Interviewer: The target is a nuclear transport factor 2 family protein from Kineosporia: MDAFEQTVRRYLALLATGTTAEIIDCFAPGATVEDPAGGPVLTGPAELQKLYGSLESTQRATDLHWLRVGGPCAVFGFSVSAGAHEIDVVEVMTFDAEARITSMRAFWGPDDIMTHSSPTTAEPAPR

The starting nanobody, numbered sequentially along its chain, is: QVQLQESGGGLVQAGGSLRLSCAASGGTFDNYVIGWFRQAPGKEREFVAASAWAVGENYYADSVRGRFTISRDNAKNTVYLEMNSLKPEDTAVYYCAATKYLSLFLLLPSGMDFWGQGTQVTVSS

This is the structural model for those sequences.
């Protein structure tokens, strides 16, 4: 498995069940985050802790839909869900030589928030 | 200290309308994301809608899109939720909530920094 793909998959697993410290450890020093893209650029431990600390004490899941690696970059689509609601997101990441995240931009908007109407036997997501 | 105060809840017949207000005090909230969560008895608190003024976007849970409208009056530091075509399943305590940063985690109650005390909305059949 490609090292950048491994970082993406670890990051998504940590978003679902990890601690804030574990999530932040995926990032290189000085890494930048835009969530959503075009909004404020977050950088440094305090701002990243504020962003990812919001996940603690909340039951959530992530589901990776697709991933492409090209050079020191990855682009991937995934969903984050909590309760009956989910949001579909596309992210672009860049990496350093140790496969730590150096930048992340998340792409999502108002139309990407969905409510599950299906029972517990929901159909598989479309490809 | 920052405080959020909800008002406008009450009892309404199915198909009716209500308008909730959330007045923010203790500072300027121009760059805040301000929105609404709701909690029905025995259920988890769930996202309803949010207004992110700095990026000019409003966000809705799919279950309320087209029926509910969020709006903002920055001069009064107040956010409104117009609720139309109300259904019994909209019955809940509605909470105003706010955070300094928009993120994809706006669906999560833990993504919010400030909370109001809640206002009851009851929709009778």
């Amino acid at each position: 498995m490609d090292a950048f793909e491994q970082t993406v998959r670890r990051y998504l697993a940590l978003l679902a069940t990890g601690t804030t410290a574990e999530i932040i450890d995926c990032f290189a020093p000085g890494a930048t985050v835009e969530d959503p893209a075009g909004g404020p650029v977050l950088t440094g431990p305090a701002e990243l802790q504020k962003l990812y600390g919001s996940l603690e004490s909340t039951q959530r899941a992530t589901d990776l839909h697709w991933l492409r690696v090209g050079g020191p970059c990855a682009v991937f689509g995934f969903s984050v869900s909590a309760g009956a609601h989910e949001i579909d997101v596309v992210e672009v990441m860049t990496f350093d030589a140790e496969a730590r995240i150096t930048s992340m931009r998340a792409f999502w908007g108002p139309d990407d928030i969905m409510t599950h109407s299906s029972p517990t036997t929901a159909e598989p997501a479309p490809r | 200290q920052v405080q959020l105060q909800e008002s406008g809840g009450g009892l309404v017949q199915a198909g009716g309308s209500l308008r909730l207000s959330c007045a923010a005090s203790g500072g300027t909230f121009d760059n805040y994301v301000i929105g609404w969560f709701r909690q029905a008895p025995g259920k988890e608190r769930e996202f309803v809608a949010a207004s992110a003024w700095a990026v000019g976007e409003n966000y809705y849970a799919d279950s309320v899109r087209g029926r509910f409208t969020i709006s903002r009056d920055n001069a009064k530091n107040t956010v409104y939720l117009e609720m139309n075509s109300l259904k019994p399943e909209d019955t809940a305590v509605y909470y105003c909530a706010a955070t300094k940063y928009l993120s994809l985690f706006l669906l999560l109650p833990s993504g919010m920094d400030f909370w109001g005390q809640g206002t009851q909305v009851t929709v009778s059949s």

All structures and outcomes here are computed, not measured.

What happens with asparagine in place of the binder's Ser110?

Designer: This CDR3 serine hydrogen-bonds to target Thr58 and the Ser54 backbone. The variant scores level with the starting design, which remains our reference. Asparagine only grazes that stretch, so those bonds seem dispensable.

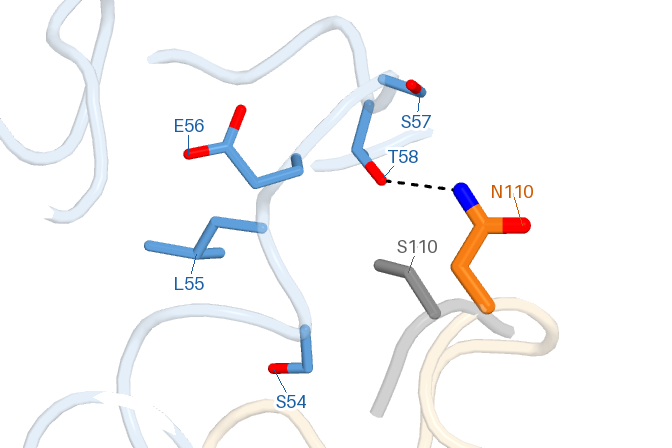
Asparagine (orange) in place of binder Ser110 (gray), with target Ser54 to Thr58 (blue). Dashes in these pictures mark polar contacts in a single prediction; the text counts only contacts that most of the models share.

Interviewer: And threonine in place of Glu57, with serine in place of Leu106?

Designer: Glu57 in CDR2 touches target Pro110, and Leu106 in CDR3 meets target Trp108. The modelled interface deteriorates. Neither replacement keeps a steady contact and the binder shifts, perhaps because both are too short.

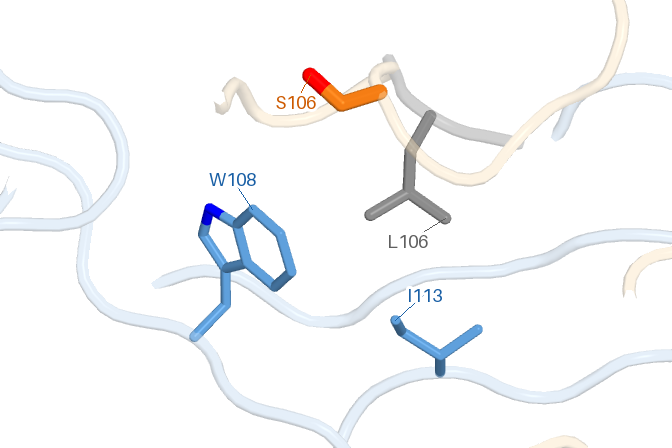
Serine in place of Leu106, with target Trp108 and Ile113.

Interviewer: What about asparagine in place of Leu108?

Designer: This CDR3 leucine rests against target Leu55 and Thr58. The variant scores below the reference. Asparagine merely brushes Thr58, and binder Leu104 loses target Asp35, suggesting that a nonpolar side chain here steadies the loop.

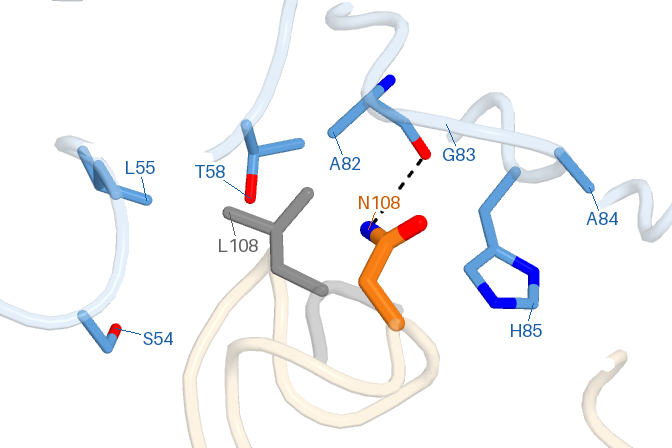
Asparagine in place of Leu108, with target Leu55 and Thr58.

Interviewer: Tryptophan in place of Tyr59?

Designer: Tyr59 in CDR2 lies against target Trp108, Gly109, Pro110 and Ile113. Tryptophan comes out behind in the prediction. The binder has no reliable placement, so crowding by the larger ring is only a guess.

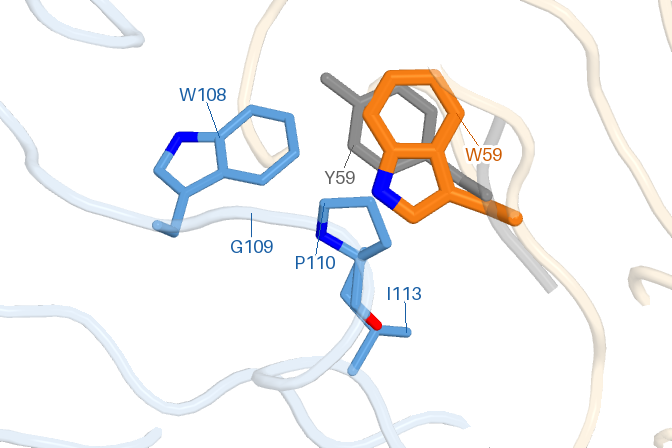
Tryptophan in place of Tyr59, with target Trp108 to Pro110 and Ile113.

Interviewer: And valine in place of Tyr59, with lysine in place of Ser103?

Designer: Tyr59 covers that same patch, while Ser103 in CDR3 grazes target Asp35, Leu51 and Trp108. This scores far below the reference. The binding arrangement is uncertain, so contacts cannot say why.

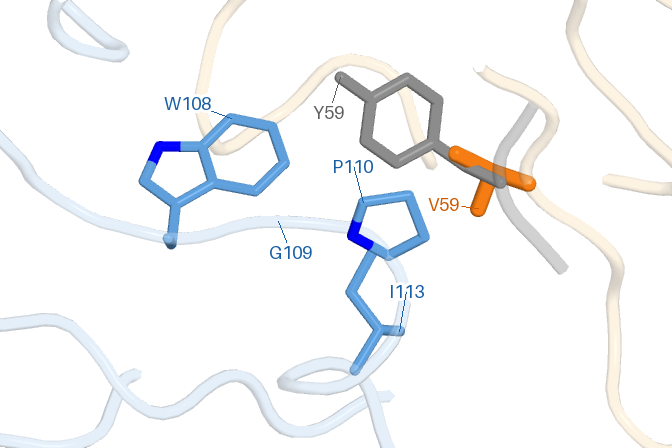
Valine in place of Tyr59, with target Trp108 to Pro110 and Ile113.

Interviewer: What of arginine in place of Tyr59 and aspartate in place of Tyr101?

Designer: Tyr59 sits by target Pro110, and Tyr101 in CDR3 meets target Leu42 and Lys50. The pair scores below the reference. The binder docks differently, with arginine making glancing contact and aspartate nothing steady. Losing aromatic packing is a plausible cause.

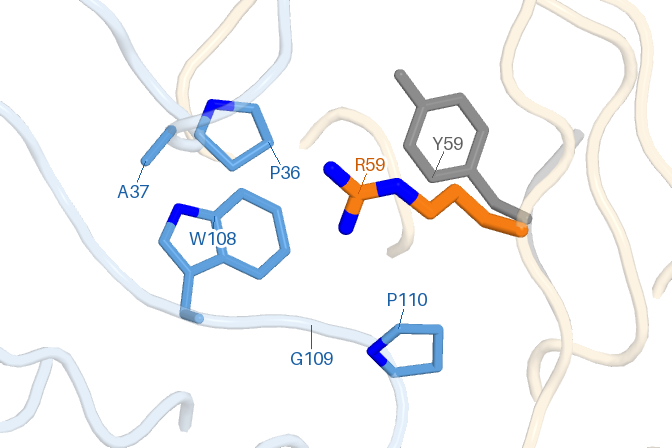
Arginine in place of Tyr59, with target Pro36 and Pro110 and the old binder overlaid on the new pose.

Interviewer: Methionine in place of Leu104?

Designer: Leu104 in CDR3 sits among target Asp35, Val80, Val89 and Trp108, its backbone hydrogen-bonded to Asp35. The modelled interface improves greatly, making this the reference. Methionine keeps the bond and trades Val80 for target Phe78. Its flexible, unbranched chain probably fits this largely hydrophobic pocket better.

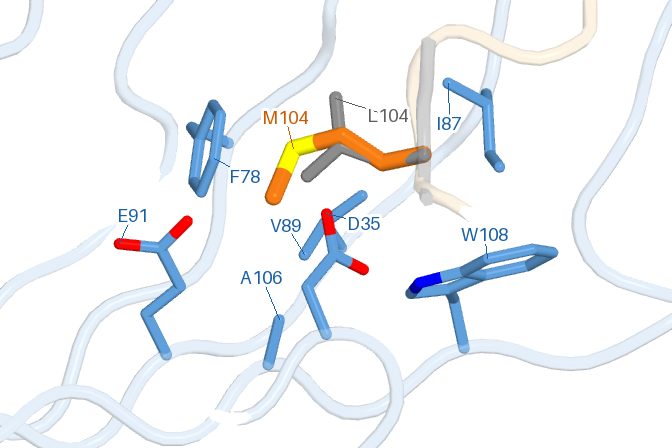
Methionine in place of Leu104, with target Asp35, Phe78, Val89 and Trp108.

Interviewer: How about glutamate in place of Tyr101, phenylalanine in place of Met104, valine in place of Phe105 and tyrosine in place of Ser110?

Designer: Tyr101 meets target Leu42 and Lys50, and Met104 occupies the pocket. Phe105 touches target Leu51, Tyr52 and Leu55, and Ser110 bonds to target Ser54 and Thr58. The variant comes out far behind in the prediction. No dependable structure emerges, and no single change can be blamed.

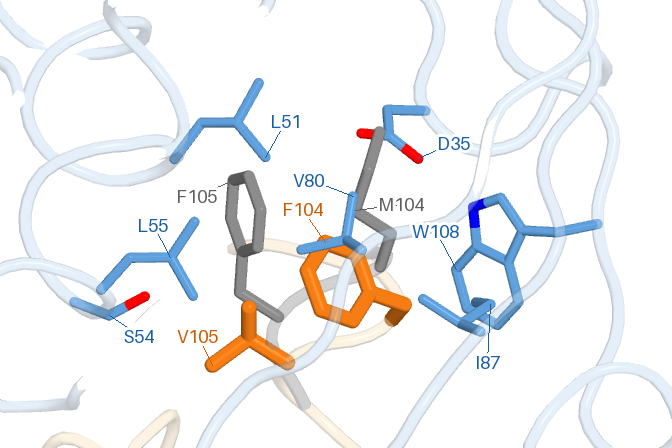
Phenylalanine in place of Met104 and valine in place of Phe105, with target Asp35, Leu55 and Trp108.

Interviewer: And aspartate in place of Thr99, phenylalanine in place of Leu102, isoleucine in place of Leu107 and threonine in place of Pro109?

Designer: All are in CDR3. Thr99 and Pro109 have no lasting contacts, Leu102 touches target Pro36 and Trp108, and Leu107 meets target His85 to Ile87 and Ile113. This scores above the reference and replaces it. Aspartate forms a salt bridge with target Lys50, and threonine hydrogen-bonds to target Ser54. Phenylalanine keeps leucine's partners, while isoleucine meets target Ile87, Trp108 and Ile113. The new polar links may help, though neither is tested alone. Met104 loses target Phe78, so that contact seems optional.

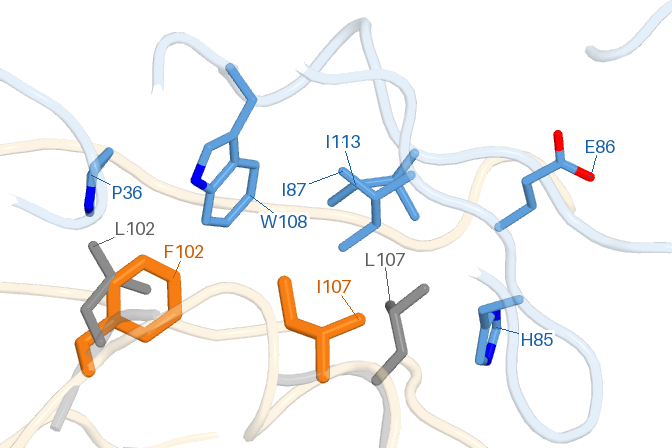
Isoleucine in place of Leu107 and phenylalanine in place of Leu102, with target Pro36, Ile87 and Trp108.

Interviewer: Leucine in place of Val55?

Designer: This CDR2 valine touches target Pro36. The prediction is essentially unchanged, and valine stays. Leucine meets the same proline, its extra bulk apparently adding little.

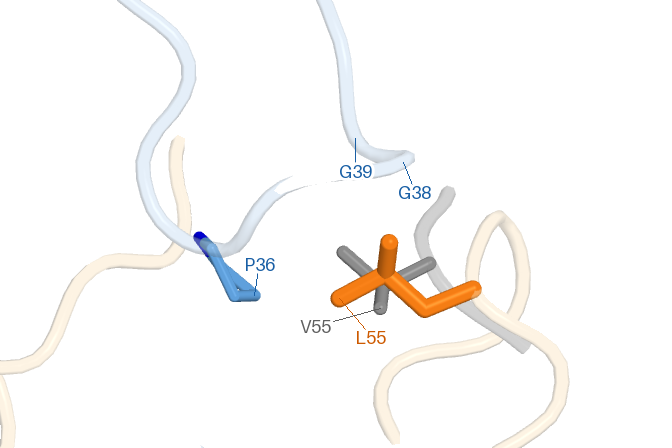
Leucine in place of Val55, with target Pro36, Gly38 and Gly39.

Interviewer: What about isoleucine in place of Asp99, tyrosine in place of Ser103, asparagine in place of Met104 and isoleucine in place of Phe105?

Designer: Asp99 pairs with target Lys50, Ser103 and Met104 meet target Asp35, and Phe105 touches target Leu15, Leu51, Tyr52 and Leu55. The modelled interface deteriorates sharply, leaving no trustworthy placement. Polar asparagine in the hydrophobic pocket is one possible cause.

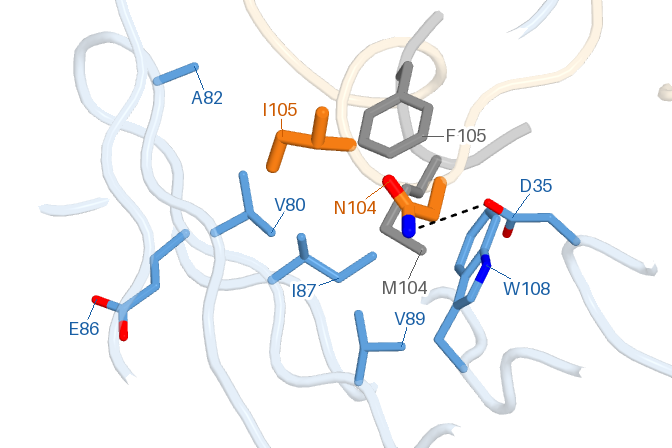
Isoleucine in place of Phe105 and asparagine in place of Met104, with target Asp35, Val89 and Trp108.

Interviewer: Arginine in place of both Ala54 and Glu57, histidine in place of Tyr101 and serine in place of Thr109?

Designer: Ala54 and Glu57 touch target Pro40 and Pro110 respectively. Tyr101 meets target Leu42 and Lys50, and Thr109 meets target Ser54, Leu55 and Thr58. The variant scores below the reference. The arginines keep the proline contacts, but histidine loses Leu42 and serine retains only Ser54, so reduced packing may be responsible.

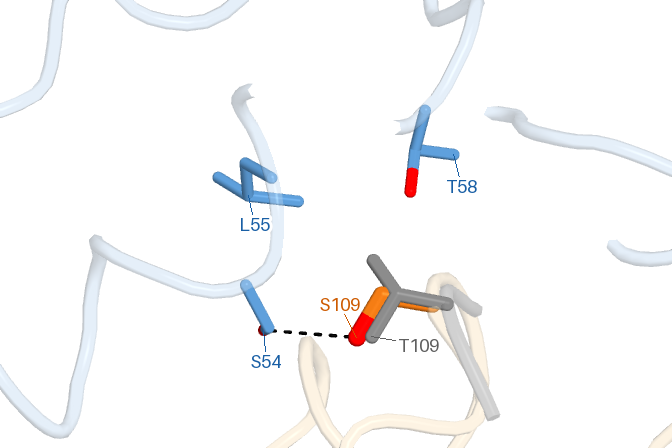
Serine in place of Thr109, with target Ser54, Leu55 and Thr58.

Interviewer: And aspartate in place of Ile107, with arginine in place of Thr109?

Designer: Ile107 lies against target Ile87, Trp108 and Ile113, while Thr109 bonds to target Ser54. These changes come out far behind in the prediction. Aspartate leaves the hydrophobic patch, and arginine brings positive charge near target Lys50. Either could be costly.

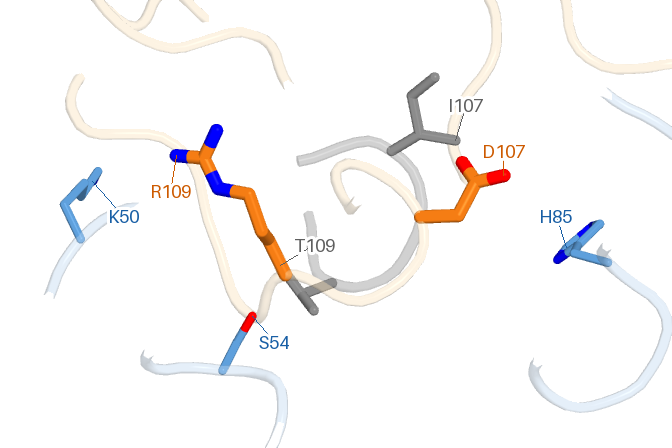
Arginine in place of Thr109 and aspartate in place of Ile107, with target Lys50, Ser54 and His85 and the old binder overlaid on the new pose.

Interviewer: Lysine in place of Ser103, on its own?

Designer: The serine sits against target Asp35. Lysine scores far below it. It touches Asp35 and target Leu51 but lies near target Lys50, so repulsion may outweigh any attraction to the aspartate.

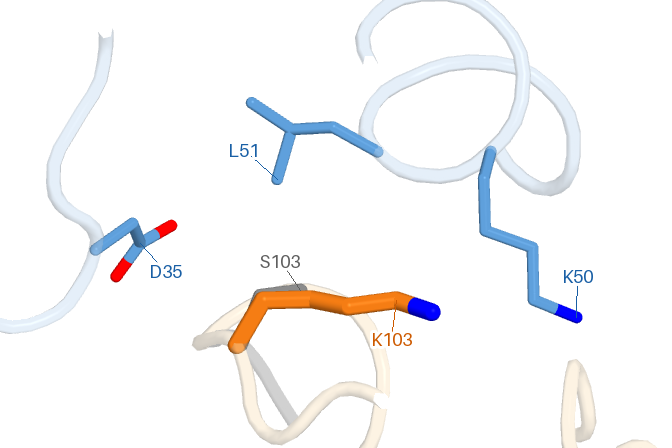
Lysine in place of Ser103, with target Asp35, Lys50 and Leu51.

Interviewer: What of arginine in place of Glu57 and glycine in place of Ser110?

Designer: Glu57 touches target Pro110, and Ser110 now has no stable partner. The variant comes out ahead in the prediction and becomes the reference. Arginine still meets Pro110, glycine makes no steady contact, and binder Tyr101 gains target Glu47. These contacts do not reveal which change helps.

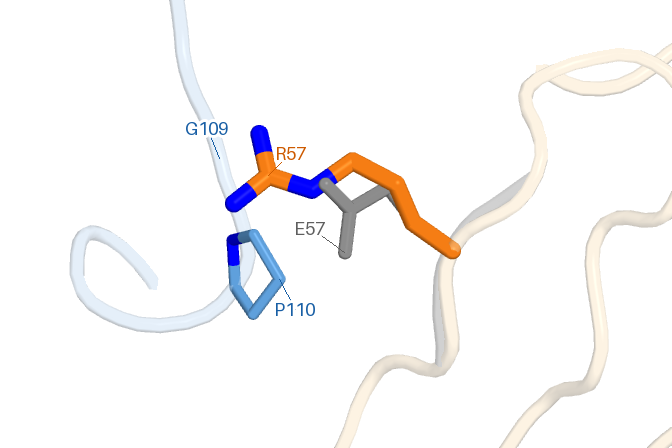
Arginine in place of Glu57, with target Gly109 and Pro110.

Interviewer: Glycine in place of Val55, leucine in place of Met104, isoleucine in place of Phe105 and serine in place of Thr109?

Designer: Val55 touches target Pro36, Met104 fills the pocket, and Phe105 and Thr109 meet the target helix around Leu55. The modelled interface deteriorates greatly. Glycine loses Pro36, leucine lacks the backbone bond to target Asp35, isoleucine misses target Leu15, and serine keeps only target Ser54. These losses probably add up.

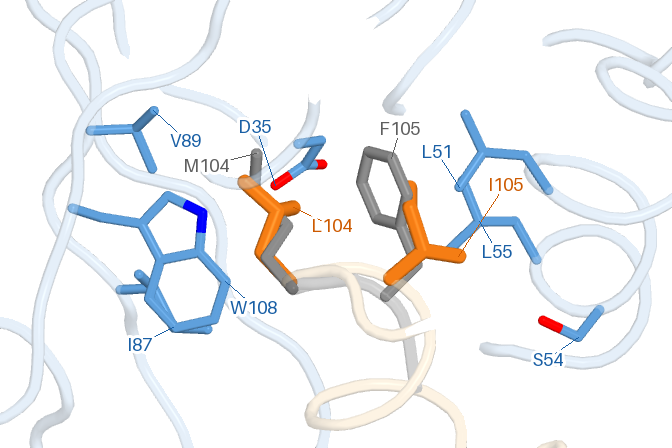
Leucine in place of Met104 and isoleucine in place of Phe105, with target Asp35, Leu55 and Val89.

Interviewer: How about glutamate in place of Asp99 and alanine in place of Ser103?

Designer: Asp99 pairs with target Lys50, and Ser103 touches target Asp35. This scores far below the reference. Both interactions persist, although Val55 loses target Pro36 and Ile107 loses target Ile113. The contacts hardly explain so large a drop.

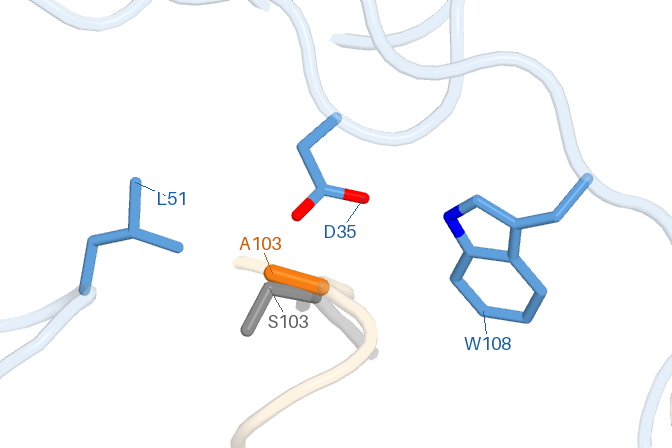
Alanine in place of Ser103, with target Asp35, Leu51 and Trp108.

Interviewer: And phenylalanine in place of Asn58, tyrosine in place of Asp99, leucine in place of Phe102 and valine in place of Leu108?

Designer: Asn58 in CDR2 grazes target Pro110, and Asp99 pairs with target Lys50. Phe102 touches target Pro36 and Trp108, while Leu108 now meets target Val80, Ser81, His85 and Ile87. The variant comes out far behind in the prediction. Positions 58 and 102 keep their partners, but tyrosine trades the salt bridge for a bond to Lys50's backbone, and valine loses Val80 and Ser81. Either loss may contribute.

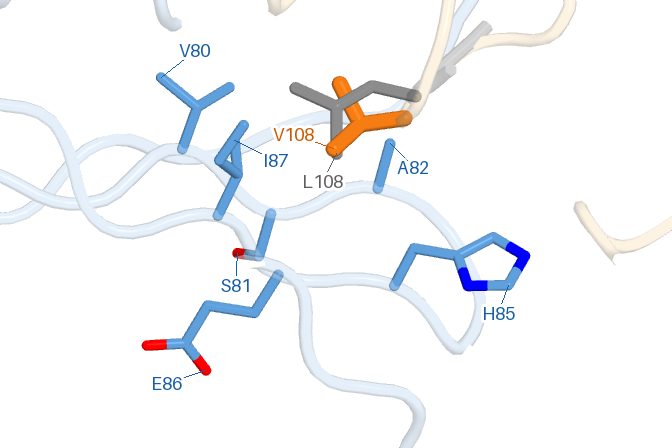
Valine in place of Leu108, with target Val80, Ser81, His85 and Ile87.

Interviewer: Which design is best overall?

Designer: The one carrying Arg57, Asp99, Phe102, Met104, Ile107, Thr109 and Gly110. It scores far above the start, with a confidently predicted interface: QVQLQESGGGLVQAGGSLRLSCAASGGTFDNYVIGWFRQAPGKEREFVAASAWAVGRNYYADSVRGRFTISRDNAKNTVYLEMNSLKPEDTAVYYCAADKYFSMFLILTGGMDFWGQGTQVTVSS

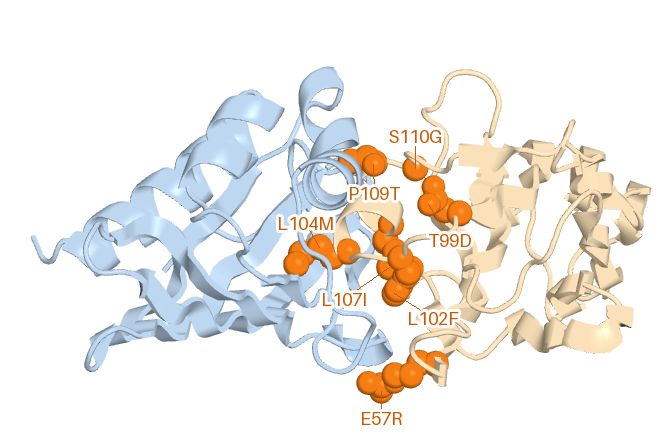
The final complex, with the target pale blue, the binder pale orange and side chains that differ from the start as orange spheres.

Interviewer: What does this target want from a binder?

Designer: The predictions favor a largely hydrophobic CDR3. The clearest gain is methionine at binder position 104, beside target Val89 and Trp108, with its backbone bonded to target Asp35. Around it, they favor phenylalanines at 102 and 105 and aliphatic residues at 106 to 108, with tyrosines at 59 and 101. Aspartate at 99 pairs with target Lys50, threonine at 109 bonds to target Ser54, and serine suits 103. Many of these preferences rest on combined changes. The unchanged framework also takes part, with Phe47 on target His85 and Asp62 on target Thr115.

The predictions disfavor positive charge at 103 or 109 near target Lys50, polar residues in the hydrophobic stretch from 104 to 108, and every tested replacement of binder Tyr59.